Substitutions in a minibinder against a VOC domain-containing protein

The target is a VOC domain-containing protein from Actinomycetota, and the sequence used may be just one domain of it. The binder is a 91-residue minibinder.

Target sequence: MKIARQITVFDAADIAAESAFWAGLLGGEVYEDDRFHSVIVDGKWRFGVQLAPNHVPPEWPDGPQQQQVHLDLHVEDIRAAHDHAISLGARLLKAADDLDTEEGHQVYADPAGHPFCLGWHRNVPPEHDFGATKG

Starting binder sequence: GRRLLLRVSYPKSEEAHIKLKAIFEELLAELAKKHGYDPSRFELELVIDEKTGKPYIDAYDLSGDISDIEKVKDLARAASRMAFMVYLDNQ

The site on the target consists of the strand residues E29 through D33, F36, S38, I40 and W45, along with the loop residues R5, G28, D34, R35 and G43. It mixes charged side chains with aromatic and aliphatic ones. Nothing here has been tested in a laboratory, and every structure and effect on binding is a model's prediction.

Each step makes one substitution in the working design, meaning the best binder so far, and is compared with it.

Step 1. K12E reverses a charge in the loop after the binder's first strand, where K12 forms a salt bridge with the target's E29. The variant is far less likely to bind, by the model, which finds no reliable placement for it. The likely cause is that an attraction becomes a repulsion between two carboxylates. The working design keeps K12.

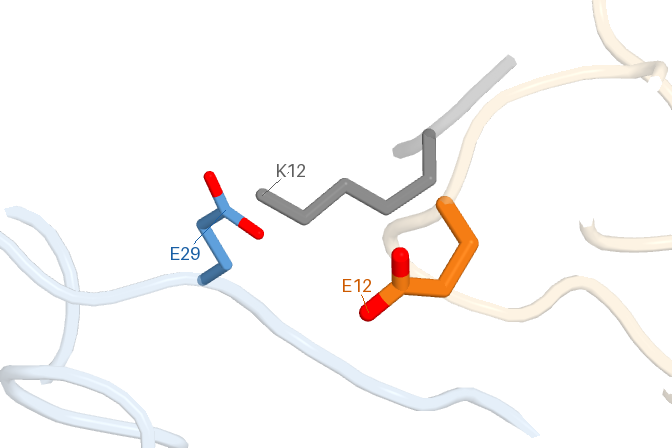
Close-up of K12E beside the target's E29, with the old side chain in gray, the new one in orange and target residues in blue. Throughout, dashed lines are the polar contacts of just the one model drawn; the discussion ignores those that don't recur across predictions.

Step 2. S9M lengthens a side chain in the binder's first strand, where S9 makes a backbone-to-backbone hydrogen bond with the target's E32. The predicted effect is neutral. M9 preserves that bond and lies against E32, while the binder's Y10 loses touch with the target's I40. The position seems to work through its main chain, which methionine supplies as well as serine does. S9 stays.

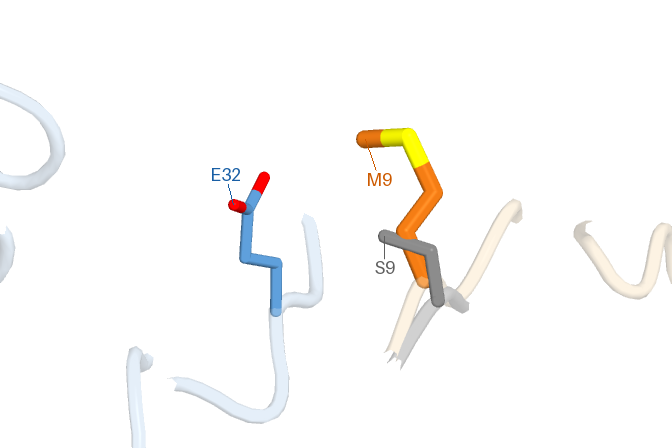
Close-up of S9M with the target's E32.

Step 3. Y10W enlarges an aromatic residue in the same strand. The binder's Y10 hydrogen-bonds to the target's E29 and rests against V30, Y31 and I40. The variant is predicted to bind about as well as the working design. W10 touches the same residues but lacks the hydrogen bond, suggesting that covering this surface with a ring matters more than the tyrosine hydroxyl. The substitution is not adopted.

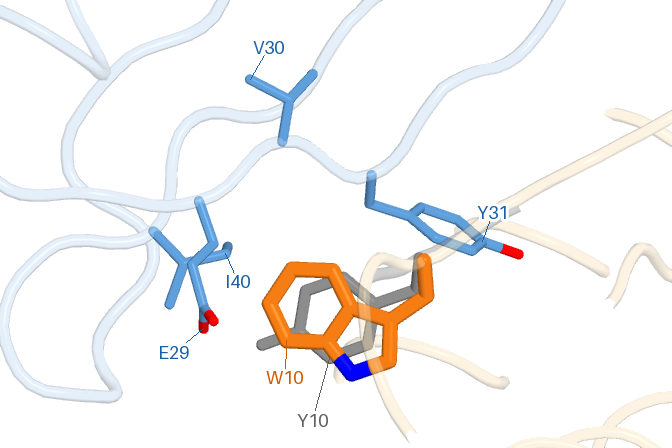
Close-up of Y10W with the target's E29, V30, Y31 and I40.

Step 4. R77L removes a charge from the binder's second helix. R77 forms a salt bridge with the target's D34, and also lies against the similarly charged R35. The substitution is predicted to destabilize the complex. L77 contacts the target's D33 and R35, and the binder's D74 pairs with R35, but the bridge to D34 is gone, as is the contact between the binder's L6 and D33. Pairing with D34 is probably worth more than relief from the nearby positive charge, and R77 is retained.

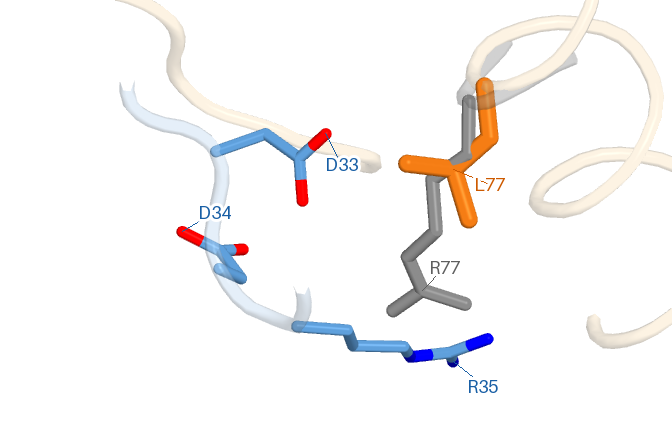
Close-up of R77L with the target's D33, D34 and R35.

Step 5. L88N puts a polar amide near the end of the binder's second helix, where L88 sits against the target's I40. The predicted effect is strongly negative, and the model cannot settle on a bound arrangement. Asparagine is a poor partner for isoleucine and is also less suited to a helix than leucine, so either property could be responsible. L88 remains in place.

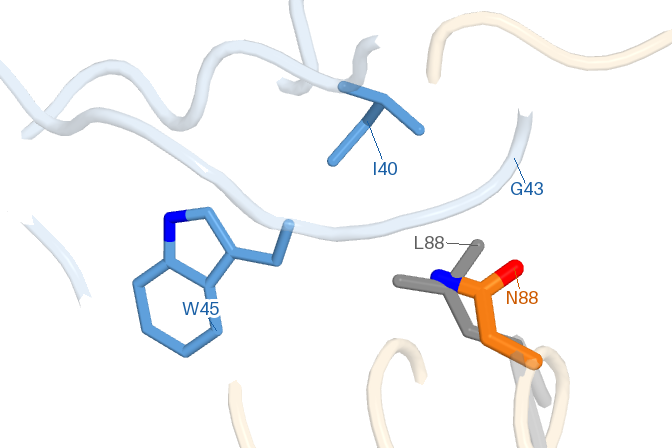
Close-up of L88N, with the variant superimposed on the working design's pose, showing the target's I40, G43 and W45.

Step 6. P11E changes the loop residue just past the binder's first strand, where P11 touches the target's E29. The variant is predicted to bind better. E11 contacts both E29 and V30, and hydrogen-bonds to the backbone of V30 through its main chain and its side chain. Elsewhere, the binder's S9 gains contact with the target's E32 and its D74 pairs with R35, while its Y10 gives up the hydrogen bond to E29. Proline has no backbone NH to donate, so replacing it plausibly lets the pairing between the two chains run further. P11E joins the working design.

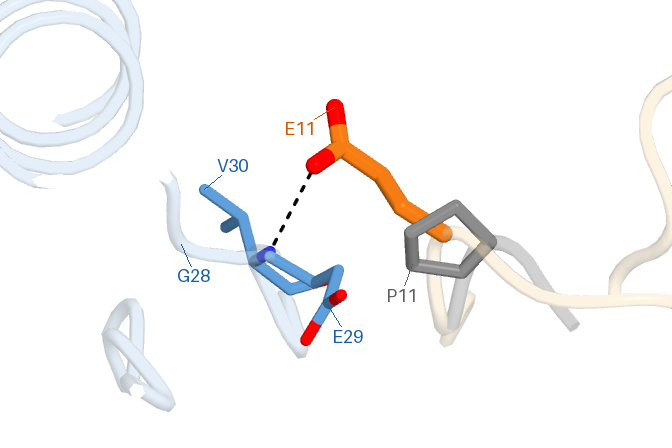
Close-up of P11E with the target's G28, E29 and V30.

Step 7. F84M exchanges a rigid ring for a flexible chain in the binder's second helix, where F84 meets the target's Y31 and I40. This substitution is predicted to stabilize the complex. M84 keeps those neighbors and also reaches S38 and W45. The binder's R81 gains contact with W45 but loses its salt bridge to D33, and the binder's V8 no longer touches D33. Methionine probably follows the contours of this mostly hydrophobic patch more closely than phenylalanine can. The working design now carries P11E and F84M.

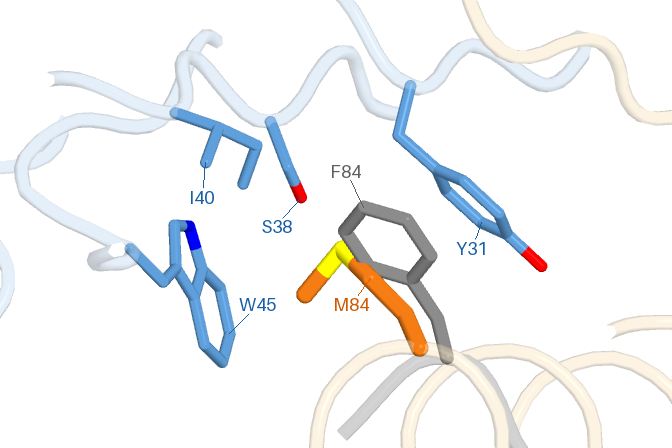
Close-up of F84M with the target's Y31, S38, I40 and W45.

Step 8. E11M replaces the binder's loop glutamate, which touches the target's E29 and V30 and hydrogen-bonds to the V30 backbone. By the model, binding is about as likely as before. M11 keeps the main-chain bond and the contact with E29, but loses the side-chain interactions with V30. The binder's Y10 recovers its hydrogen bond to E29 and leaves I40. Since glutamate and methionine perform alike, the gain in step 6 probably comes from the backbone they share. E11 stays.

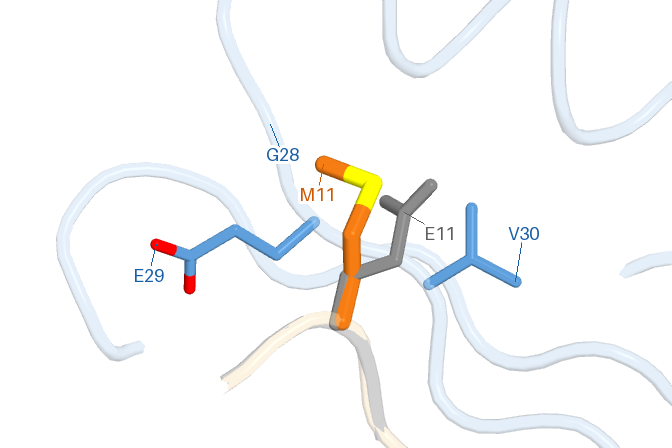
Close-up of E11M with the target's G28, E29 and V30.

Step 9. V8Y introduces a large ring into the binder's first strand, where V8 lies against the target's Y31. The variant is predicted to bind much worse. Y8 still touches Y31 and also reaches D33, so the contacts alone do not explain the drop. One possibility is that tyrosine is too bulky to fit comfortably where the two chains meet. The working design keeps valine.

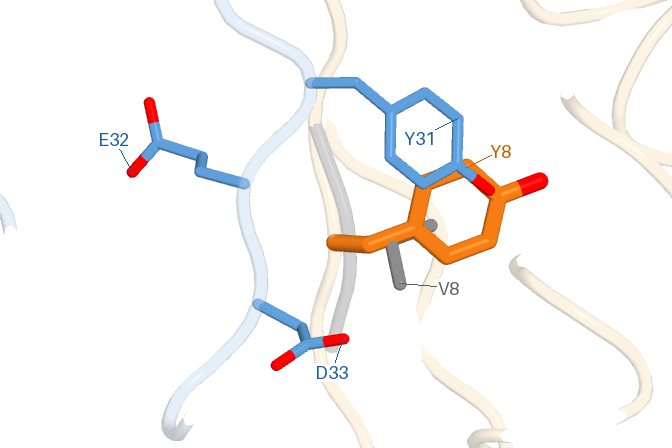
Close-up of V8Y with the target's Y31, E32 and D33.

Step 10. L6M swaps one hydrophobic side chain for another in the binder's first strand, where L6 contacts the target's D33. No real change in binding is predicted. M6 makes the same contact and the rest of the interface holds, as might be expected for a flexible residue of similar size. L6 is kept.

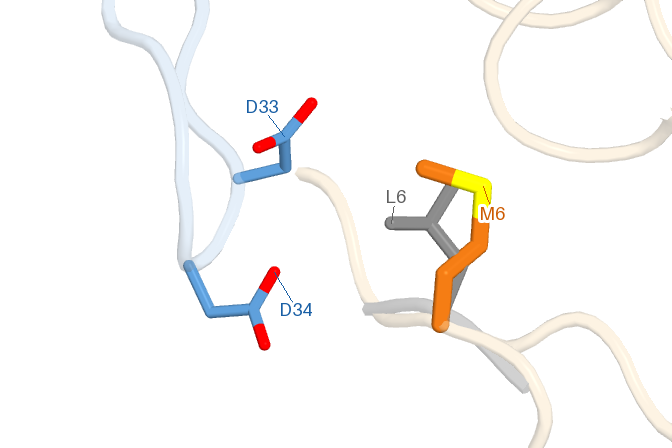
Close-up of L6M with the target's D33 and D34.

Step 11. S80R places a long, positive side chain in the binder's second helix. S80 hydrogen-bonds to the target's Y31 through both its backbone and its hydroxyl. The predicted effect is negative. R80 retains the backbone bond, leans on Y31 and D33, forms a salt bridge with D33 and bonds to the backbone of F36. The binder's L88 also picks up the target's K44. However, the serine's own bond to Y31 disappears, the binder's R81 and M84 both lose W45, and M84 loses S38. Making room for arginine appears to cost more in neighboring packing than its polar contacts repay, and S80 stays.

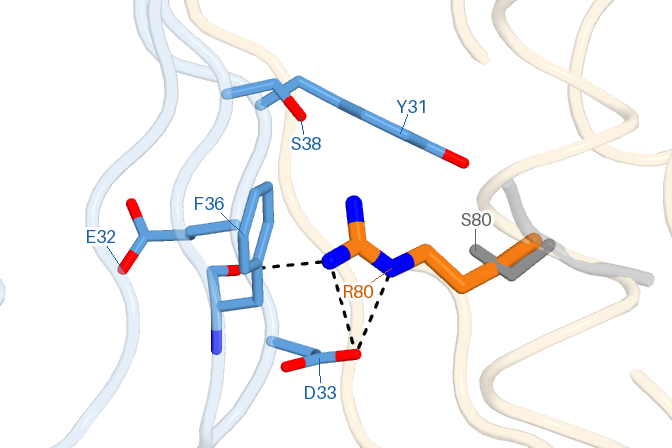
Close-up of S80R with the target's Y31, E32, D33, F36 and S38.

Step 12. S9R brings a positive charge to the binder's first strand, where S9 touches the target's E32 and shares a backbone hydrogen bond with it. The complex is predicted to be about as stable as before. R9 keeps both interactions without forming a salt bridge, and the bridge between the binder's K54 and E32 is lost. As with methionine in step 2, the side chain seems to matter little while the backbone bond holds. The working design is unchanged.

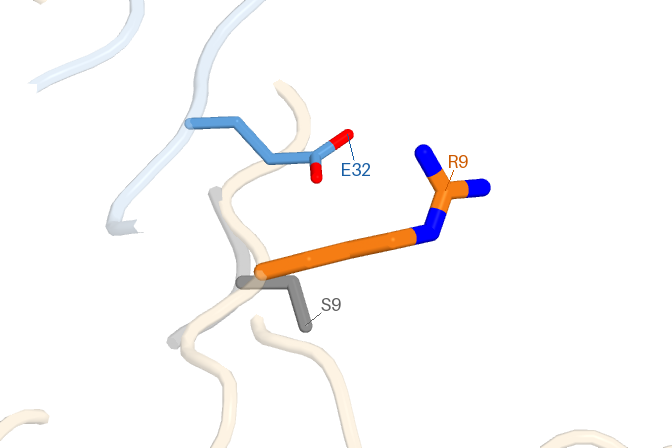
Close-up of S9R with the target's E32.

Step 13. V8P puts proline into the binder's first strand in place of the valine that touches the target's Y31. The predicted effect is negligible. P8 maintains that contact, although the binder's Y10 loses the target's I40. Proline often disrupts strands, but it is close to valine in size. Taken with step 9, this suggests that compactness is what position 8 chiefly requires. V8 is retained.

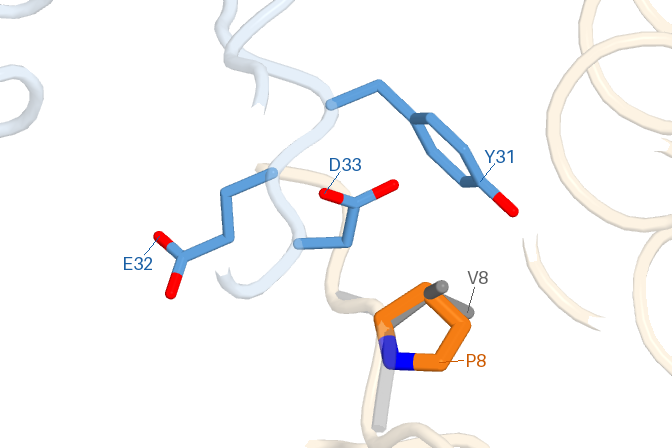
Close-up of V8P with the target's Y31, E32 and D33.

Step 14. L20R adds a charge to the binder's first helix, where L20 rests against the target's Y31. The model makes this variant much less likely to bind. R20 still touches Y31, but the binder's E11 loses contact with E29, and its R81 trades contact with W45 for a salt bridge to D33. A charged group is probably costly to bury among the nonpolar side chains around Y31. L20 stays.

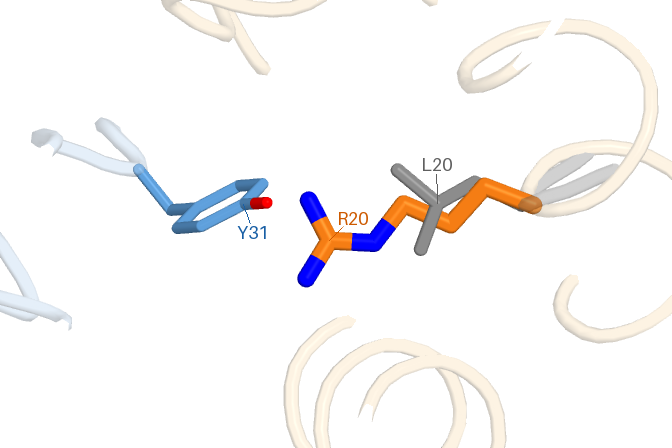
Close-up of L20R with the target's Y31.

Step 15. R81M substitutes an uncharged chain in the binder's second helix, where R81 lies against the target's F36 and W45. The substitution is predicted to destabilize the complex severely, and no dependable binding geometry emerges. R81 has no salt bridge in the working design, yet a hydrophobic replacement does not suffice. Its positive group may interact favorably with the aromatic rings, or with the generally acidic surface nearby. The working design keeps R81.

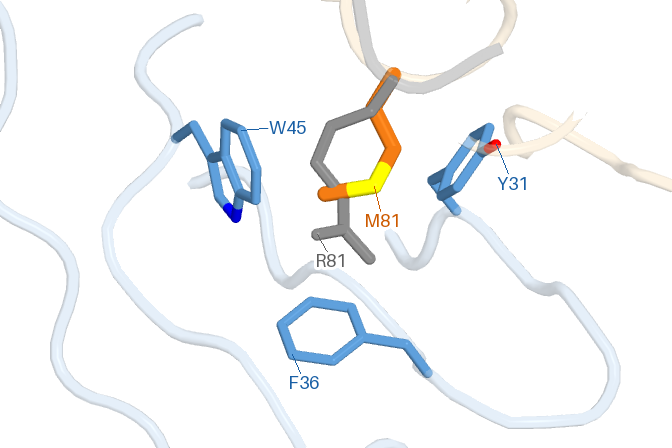
Close-up of R81M with the target's Y31, F36 and W45.

Step 16. L6W puts a bulky indole in the binder's first strand, at the leucine that contacts the target's D33. This variant is predicted to bind worse. W6 still touches D33, but the binder's R77 loses its salt bridge to D34 and its packing against R35, and the binder's S80 loses its side-chain bond to Y31. Methionine was tolerated here, so the likely problem is size, with tryptophan disturbing the way the second helix sits. L6 remains.

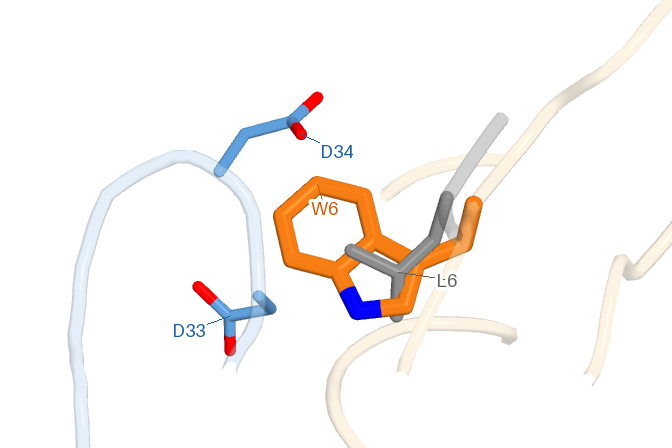
Close-up of L6W with the target's D33 and D34.

Step 17. M84W enlarges the residue in the binder's second helix that nestles among the target's Y31, S38, I40 and W45. Here the predicted effect is sharply negative, leaving the model without a trustworthy pose. Methionine fares better than phenylalanine at this position, and tryptophan far worse than methionine, which points to a confined space that poorly accommodates rigid rings. M84 is kept.

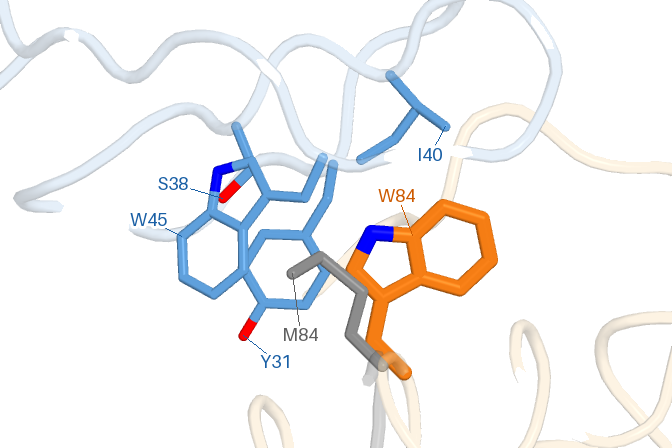
Close-up of M84W with the target's Y31, S38, I40 and W45.

Step 18. R77D reverses the charge of the binder's helical arginine, which pairs with the target's D34 and lies beside R35. By the model, the variant is less likely to bind. D77 forms a salt bridge with R35, but it gives up D34 and sits near the negative D33, while the binder's R81 loses contact with F36. Both leucine and aspartate fall short here, suggesting that the acidic residues set this position's preference more than R35 does. R77 stays.

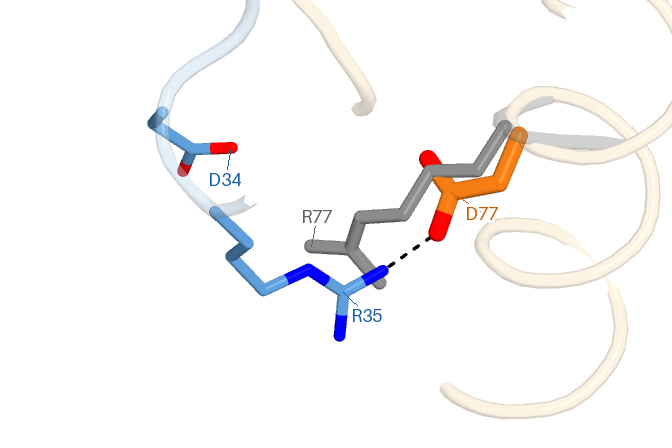
Close-up of R77D with the target's D34 and R35.

The best design overall carries P11E and F84M. It is predicted to bind far better than the starting design, and its interface is modelled with confidence.

Final binder sequence: GRRLLLRVSYEKSEEAHIKLKAIFEELLAELAKKHGYDPSRFELELVIDEKTGKPYIDAYDLSGDISDIEKVKDLARAASRMAMMVYLDNQ

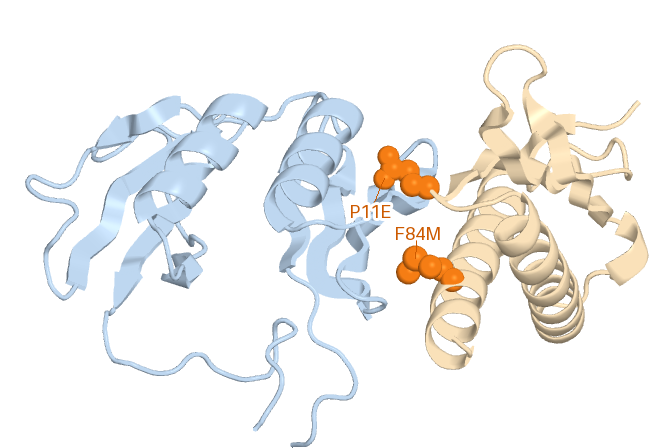
The whole final complex, with the target in pale blue, the binder in pale orange and the side chains that differ from the start as orange spheres.

For this target, the predictions favor a binder that pairs its backbone with the target's V30 and E32 and packs around Y31, I40 and W45. The pairing runs through binder positions 9 and 11. Position 9 accepts serine, methionine or arginine, and position 11 accepts glutamate or methionine, with proline best avoided there. Around the target's Y31, the model prefers a compact residue at binder position 8, tyrosine or tryptophan at 10, leucine over arginine at 20, and a small hydrogen-bonding serine at 80. Toward I40 and W45, it favors a flexible methionine at 84 and a hydrophobic leucine at 88.

The predictions also favor positive side chains on the binder: K12 opposite the target's E29, R77 opposite D34, and R81 against F36 and W45. They weigh against reversing the charge at 12 or 77, removing it at 77 or 81, placing polar or charged groups at 20 or 88, and adding bulk at 6, 8, 80 or 84. A new salt bridge or extra contact is not enough by itself, especially when it disturbs the packing next to it.